The target is ribosomal protein L36 from Cyanophyceae, the cyanobacteria.

Target sequence: MKQPSQLTRLIWDFYRENQQELDQLQLLANCRVFRRWGVLHIQCLTQEMGEALTQVYSLIREPVSQMRLAPKIKISVKNITVAVFYVKSDRIMA

The starting design is a 73-residue minibinder: SSRGYKYFYLRVARDKNGNLRIRETGFAVSESEAEEARRRGFLVFPLYSPEAVALLERTIREEQEARRRAEAQ

Co-folded model of the target and the binder:
């Protein structure tokens, strides 16, 4: 998994003119990103990566919402789920 | 929140194995930006277009299937 997935490149392309956001999301290059059964999975190698992604969740959620890639995002470390985020539901009720 | 985008555009191609690949994506806030993307050879869709969503779904599914096949050999 050395090459970033198309999902990762879609997320980066959303921010291609936004270097600050791109810098925060570079760590996705070290994660396995895939979609399965309506869930966008981000599998990290270390707890530190999982925590960092959780801190910038909104940066991941926005392109996923705008491109309708998935209704749900799951962040895991070594196959243990550390965070789950729903994409569409909080925008309308805010 | 939204960044004011009105259009989504992308370029797709098939690789040597026939799998659909996304080459580049982008967003446009105006008709003039959308027209420029078309002149550059991009497929341009209104934001949230069912056609764009279906195309993205297809490319993602094909990539993931290809990766699974490579891992199973």

The site on the target is largely helical, with one stretch carrying Gln6, Leu7, Leu10, Asp13 and Phe14, and another carrying Gln66 and Met67. Loops add Arg16, Arg68 and Leu69, and a strand adds Phe34 and Arg35. All structures and binding outcomes here are computed rather than measured. Each candidate mutates the binder, building on the best design so far, and is compared with that design.

Which is predicted to bind more tightly, the starting design or a candidate with threonine in place of Leu56? The starting design, by a wide margin. Leu56, on the binder's second helix, rests against the target's Leu10 and Met67. With threonine, no reliable bound structure emerges, perhaps because a short, polar side chain cannot cover these greasy residues.

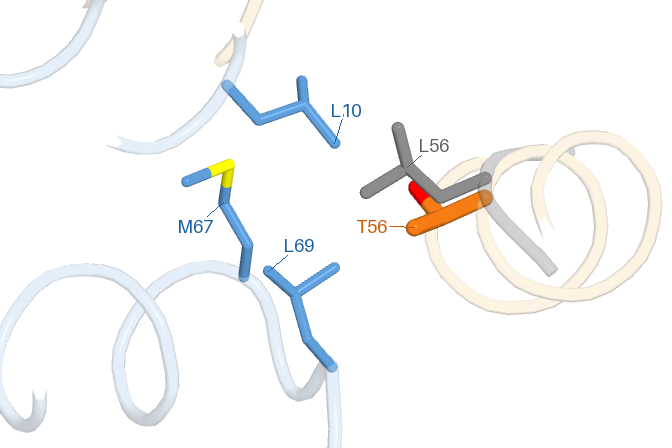
Threonine in place of Leu56, overlaid on the earlier pose, with the old side chain gray, the new one orange and the target's Leu10, Met67 and Leu69 blue. Throughout, dashed lines are the polar contacts of just the one model drawn; the text goes by what most predictions agree on, which may be fewer bonds.

Would I regret ordering arginine in place of Val29? No, predicted binding improves greatly, and this becomes the best design so far. Neither residue at this loop position makes steady contact with the target in this comparison. Elsewhere, binder Phe27 gains contact with target Gln66 while some other contacts drop away, which does not readily explain the gain.

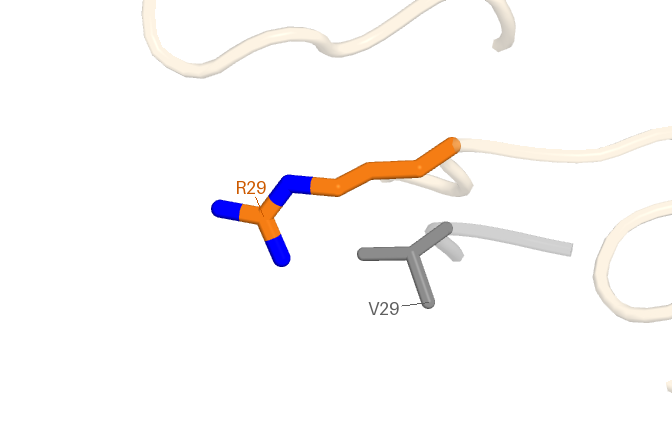
Arginine in place of Val29, with no target residue near enough to draw.

Does isoleucine in place of Phe8 do anything to binding? Yes, it is predicted to strengthen it, and the mutation is carried forward. Both side chains reach from the binder's first strand to the target's Met67. Among other shifts, binder Tyr5 gains a hydrogen bond to the backbone of target Phe14, so the smaller hydrophobic residue may let the interface settle differently.

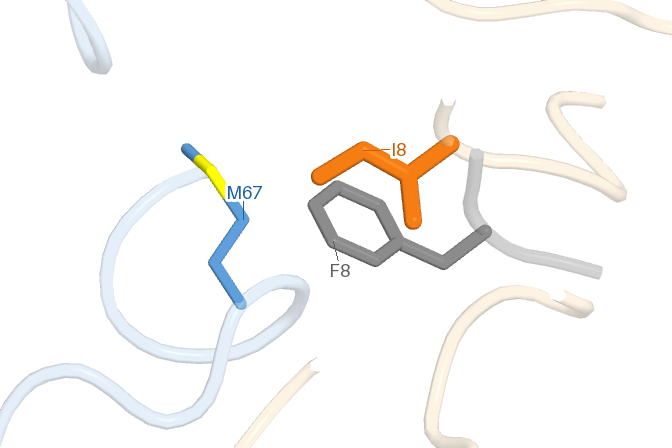
Isoleucine in place of Phe8, beside the target's Met67.

Which holds the target more tightly, the best design so far or a candidate with methionine in place of Tyr5? The best design so far is predicted to be much tighter. Methionine in this loop still touches target Phe14 but loses tyrosine's hydrogen bond to its backbone, a plausible cause. A salt bridge that binder Arg29 by now makes with target Glu17 also disappears.

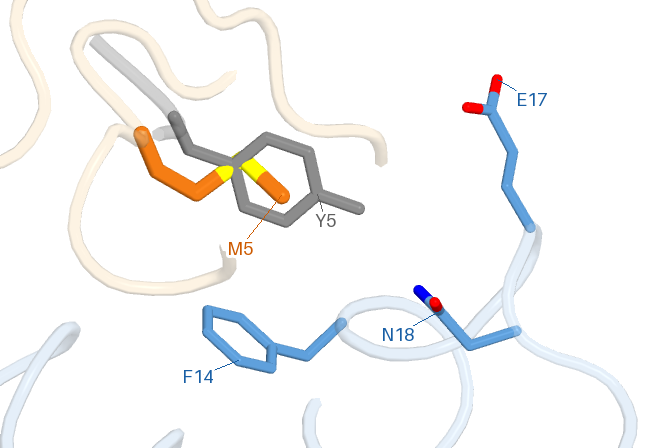
Methionine in place of Tyr5, near the target's Phe14, Glu17 and Asn18.

Would I be sorry to order aspartate in place of Thr25 together with glycine in place of Tyr48? No, modelled binding improves, and both are kept. On the second strand, Asp25 retains threonine's contacts with target Leu10 and Asp13 and its backbone hydrogen bond to target Arg16, although it brings two negative charges together. In the loop, Gly48 gives up most of tyrosine's contact with target Gln66 and Arg68.

Meanwhile, binder Leu47 reaches target Met67, and binder Leu56 reaches target Leu69. This added hydrophobic packing may explain the gain, but neither mutation can be credited alone.

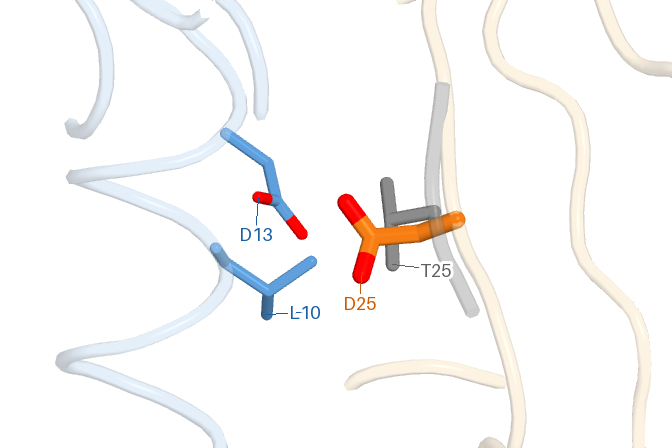
Aspartate in place of Thr25, beside the target's Leu10 and Asp13.

Does lysine in place of Leu56 affect binding at all? Yes, predicted binding weakens sharply, so leucine stays. It now nestles against the target's Leu10, Met67 and Leu69, whereas the lysine candidate finds no convincing way to dock. Burying a charge there is probably costly, and together with the threonine result this suggests a need for a nonpolar side chain.

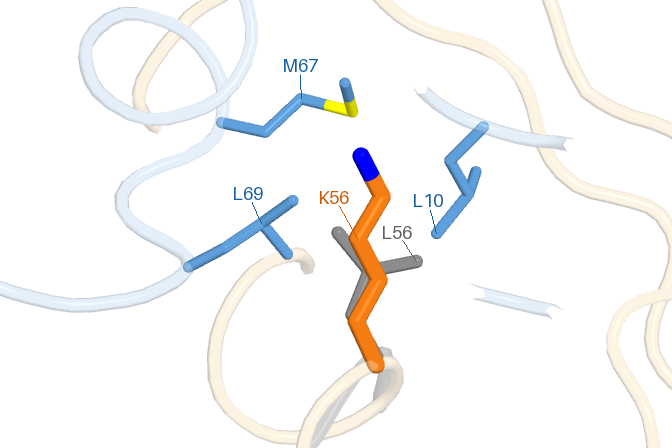
Lysine in place of Leu56, overlaid on the earlier pose with the target's Leu10, Met67 and Leu69.

Compare arginine in place of Val53 with the best design so far: which binds more tightly? The prediction favors keeping valine. Both residues lean from the second helix onto the target's Arg68, but arginine brings its own positive charge close, and repulsion is a likely reason for the loss.

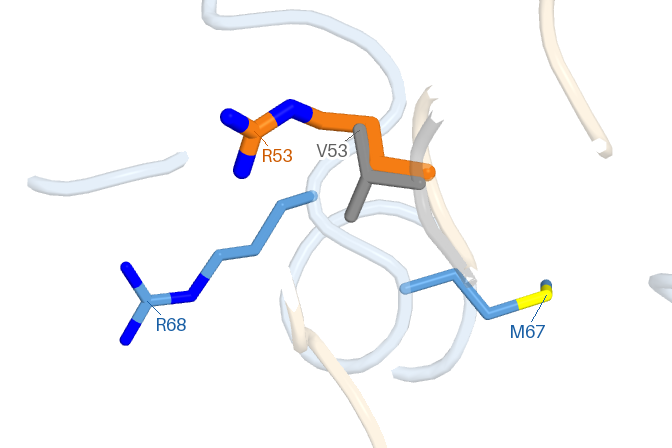
Arginine in place of Val53, near the target's Met67 and Arg68.

Is arginine in place of Ser2, plus tryptophan in place of Phe27, an order I'd regret? Probably, since computed binding gets worse, and neither is kept. Serine's hydrogen bond from the binder's opening loop to target Glu62 gives way to a glancing contact. On the second strand, tryptophan still meets target Phe14 and Met67 but no longer Asp13. The lost bond, the bulkier ring or both could be responsible.

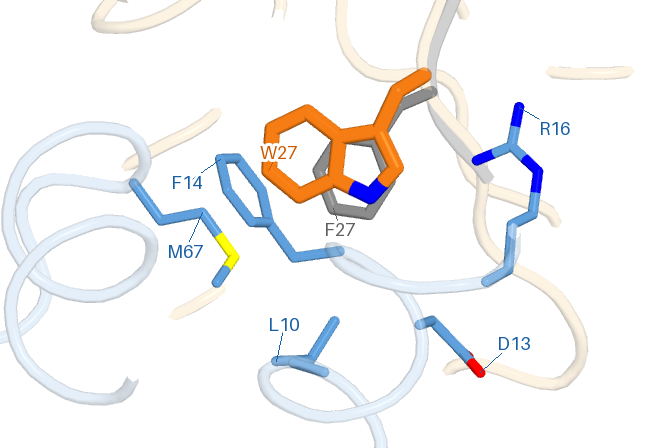
Tryptophan in place of Phe27, among the target's Leu10, Asp13, Phe14, Arg16 and Met67.

Does threonine in place of Glu63 make any difference? Yes, binding is predicted to be far weaker, so glutamate remains. From the second helix, Glu63 lies against target Ser5 and Gln6 and hydrogen bonds to the latter's backbone. The threonine candidate cannot be placed reliably, suggesting that its hydroxyl is a poor substitute for a carboxylate here.

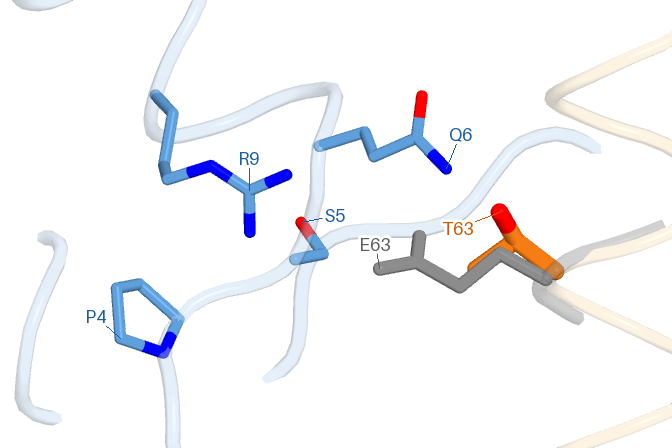
Threonine in place of Glu63, overlaid on the earlier pose with the target's Pro4, Ser5, Gln6 and Arg9.

Which binds better, the best design so far or a candidate with isoleucine in place of Tyr5 and phenylalanine in place of Leu47? The best design so far keeps its predicted lead. In its loop, Phe47 retains leucine's contacts with target Gln66 and Met67 and adds Phe14. Ile5 touches target Phe14 but, like methionine, lacks the bond to its backbone. That may be the cost, though the two effects cannot be separated.

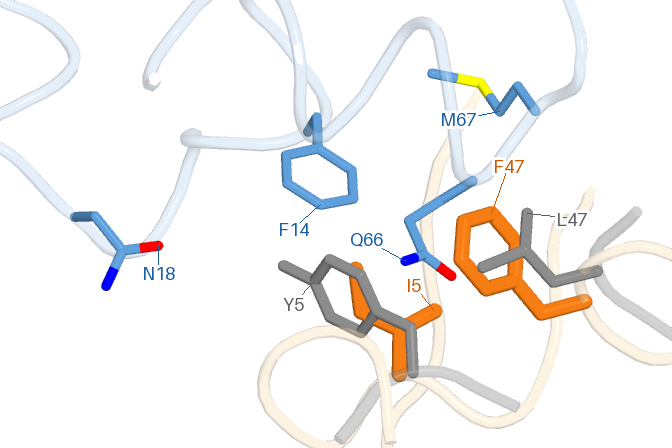
Phenylalanine in place of Leu47 and isoleucine in place of Tyr5, with the target's Phe14, Asn18, Gln66 and Met67.

Would I regret choosing serine in place of Leu47? Probably, as expected binding falls steeply, and leucine is retained. Leu47 sits against the target's Gln66 and Met67, while serine yields no dependable complex. A small polar group likely cannot replace leucine's hydrophobic contact with the methionine.

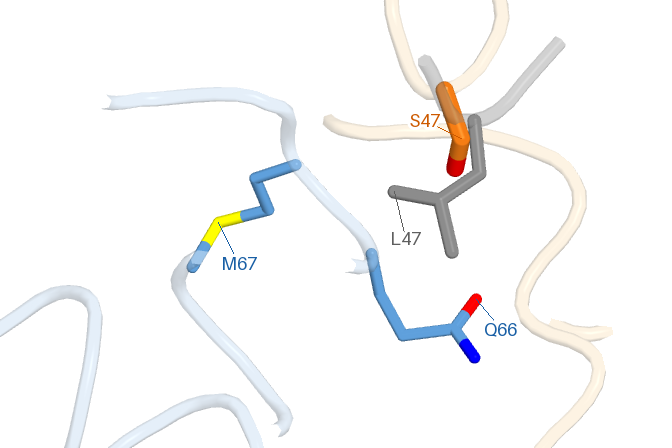
Serine in place of Leu47, near the target's Gln66 and Met67.

Does aspartate in place of Glu63 change binding? Not really, it is predicted to be neutral, and the design stays as it is. The shorter side chain loses contact with target Ser5 but still touches Gln6 and bonds to its backbone. Set beside threonine, this suggests that the carboxylate matters more than its exact reach.

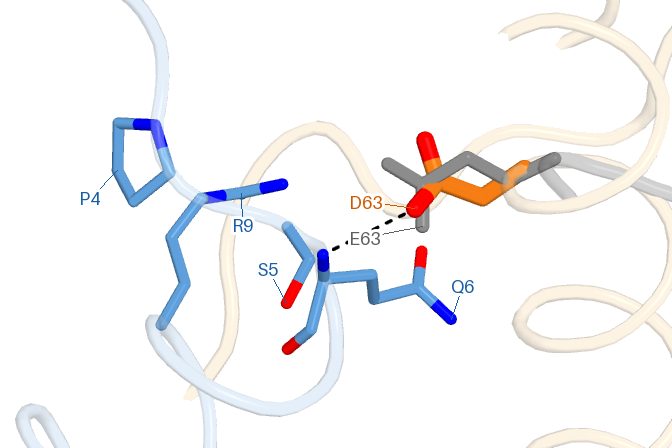
Aspartate in place of Glu63, with the target's Pro4, Ser5, Gln6 and Arg9.

Which is tighter, a candidate with serine in place of Asp25 or the best design so far? Neither, as the predictions look equivalent, so aspartate stays. Serine trades packing against target Leu10 and Asp13 for a hydrogen bond to Asp13 and keeps the backbone bond to target Arg16. Relief from charge repulsion may offset the lost packing.

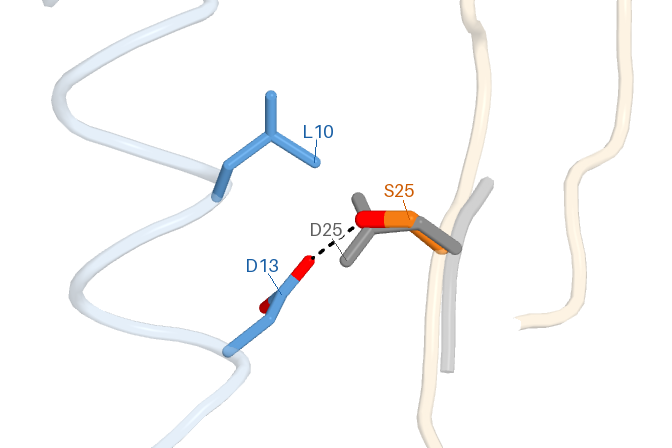
Serine in place of Asp25, beside the target's Leu10 and Asp13.

Is methionine in place of Ser1 something I'd regret ordering? Not really, since modelled binding is about the same, though the mutation is not adopted. Serine at the binder's tip touches target Gln66, and methionine makes no lasting contact, so that interaction seems to contribute little.

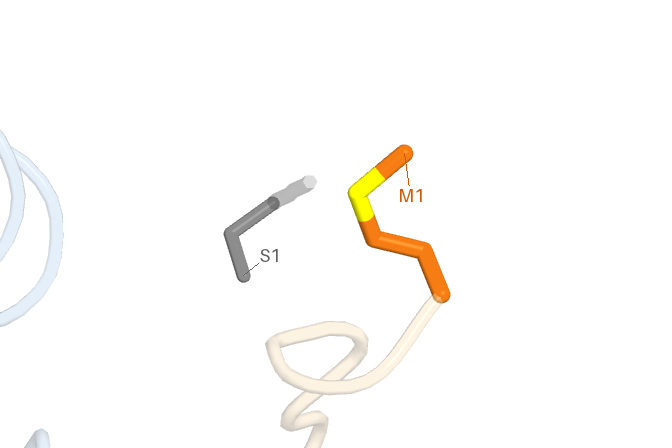
Methionine in place of Ser1, with the old binder overlaid on the new pose and no target residue near enough to draw.

Does alanine in place of Asp25 do anything to binding? Not appreciably in the prediction, and aspartate again remains. Alanine sheds both the packing against target Leu10 and Asp13 and the negative charge, while the backbone bond to target Arg16 survives. That bond needs no particular side chain, which may explain this position's tolerance.

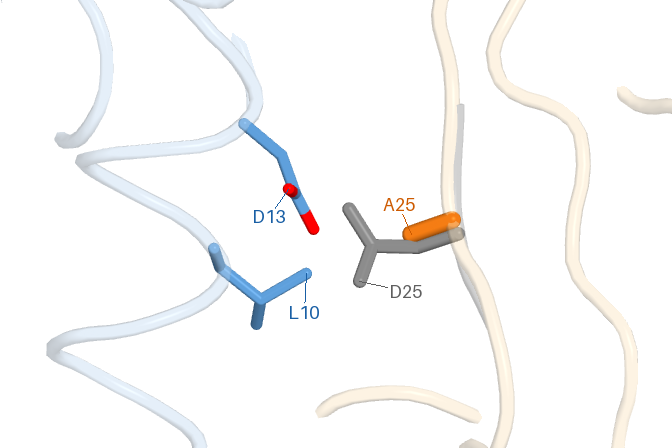
Alanine in place of Asp25, beside the target's Leu10 and Asp13.

Set asparagine in place of Ile22 against the best design so far: which binds more tightly? They are predicted to be about level, so isoleucine stays. From the second strand it only grazes the target's Gln6 and Arg9, whereas Asn22 hydrogen bonds to the first and makes a backbone bond with the second. Such bonds may do little more than replace those made with water.

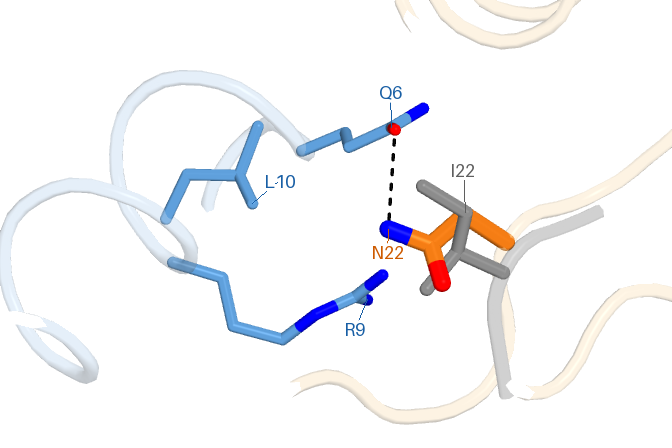
Asparagine in place of Ile22, near the target's Gln6, Arg9 and Leu10.

Would I be sorry to order alanine in place of Arg3 along with aspartate in place of Phe27? Probably, because predicted binding is far worse, and both are set aside. Arg3, in the opening loop, lies against target Phe14 and Tyr15, hydrogen bonds to Asn18 and forms a salt bridge with Glu21. Binder Phe27 covers target Asp13, Phe14 and Met67. No credible complex emerges after the change, which could reflect arginine's lost contacts, a negative charge on a greasy and partly acidic patch, or both.

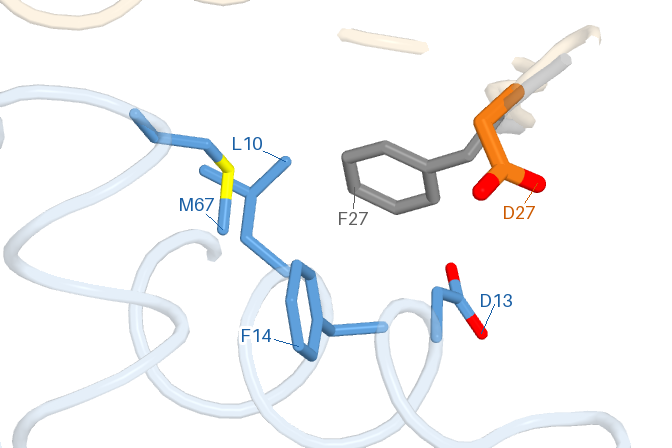
Aspartate in place of Phe27, overlaid on the earlier pose with the target's Leu10, Asp13, Phe14 and Met67.

Does tryptophan in place of Leu47, combined with tyrosine in place of Glu63, alter binding? Yes, computed binding is much weaker, and neither is adopted. Leu47 normally meets target Gln66 and Met67, and binder Glu63 bonds to the backbone of target Gln6, but this candidate has no trustworthy bound arrangement. Losing the carboxylate would fit the earlier results, though tryptophan's bulk may contribute too.

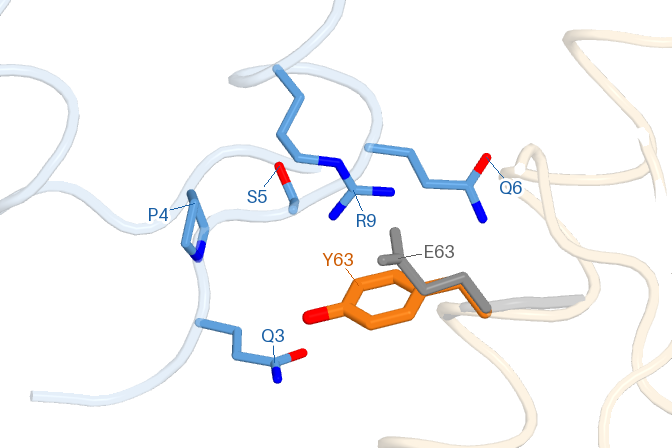
Tyrosine in place of Glu63, overlaid on the earlier pose with the target's Gln3, Pro4, Ser5, Gln6 and Arg9.

Which grips the target better, a candidate with asparagine in place of Ile60 or the best design so far? The prediction favors the best design so far. Ile60, on the second helix, rests against target Leu7, while asparagine instead meets target Arg35 and bonds to its backbone. Binder Ile8 and Leu56 also lose touch with target Met67, so the new polar contact apparently fails to repay the lost hydrophobic packing.

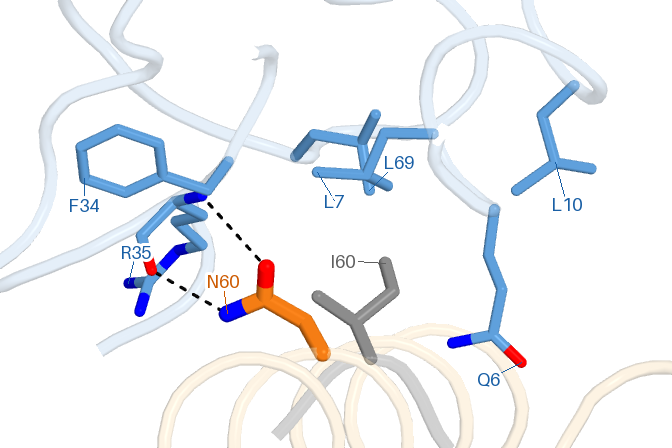
Asparagine in place of Ile60, among the target's Gln6, Leu7, Leu10, Phe34, Arg35 and Leu69.

The best design overall carries isoleucine in place of Phe8, aspartate in place of Thr25, arginine in place of Val29 and glycine in place of Tyr48. It is predicted to bind far better than the start, and its interface is modelled with confidence.

Final sequence: SSRGYKYIYLRVARDKNGNLRIREDGFARSESEAEEARRRGFLVFPLGSPEAVALLERTIREEQEARRRAEAQ

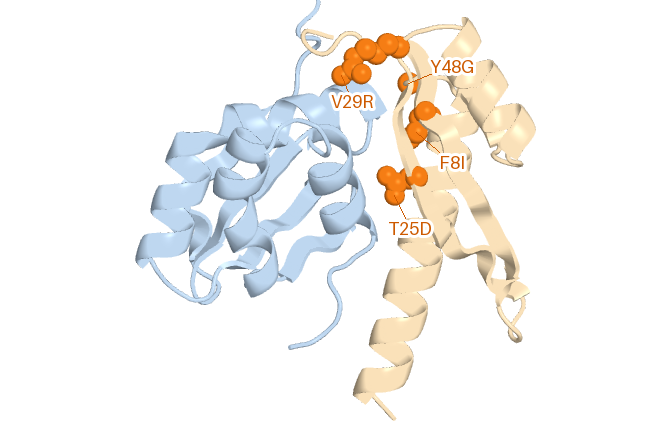
The whole final complex, with the target pale blue, the binder pale orange and the side chains that differ from the start shown as orange spheres.

The predictions favor a binder that covers the target's Leu7, Leu10, Phe14, Met67 and Leu69 with hydrophobic side chains. Binder Leu56 and Leu47 have the strongest support, followed by Ile60. Isoleucine is preferred to phenylalanine at position 8, and Phe27 looks worth keeping, although it is only changed alongside other mutations.

Around that patch, they favor side chains that can hydrogen bond to the target's backbone: tyrosine at binder position 5 for target Phe14, and glutamate or aspartate at 63 for target Gln6. Arginine is strongly favored over valine at 29, though its salt bridge to target Glu17 appears only in later designs. Binder Asp25 and Gly48 are favored as a pair, while positions 1, 22 and 25 tolerate the single replacements tried.

The predictions argue against polar or charged residues at the hydrophobic contacts, against a positive charge at binder position 53 beside target Arg68, and against giving up the hydrogen bonds at 5 and 63. Extra hydrogen bonds elsewhere bring no assured gain, especially when they cost hydrophobic packing.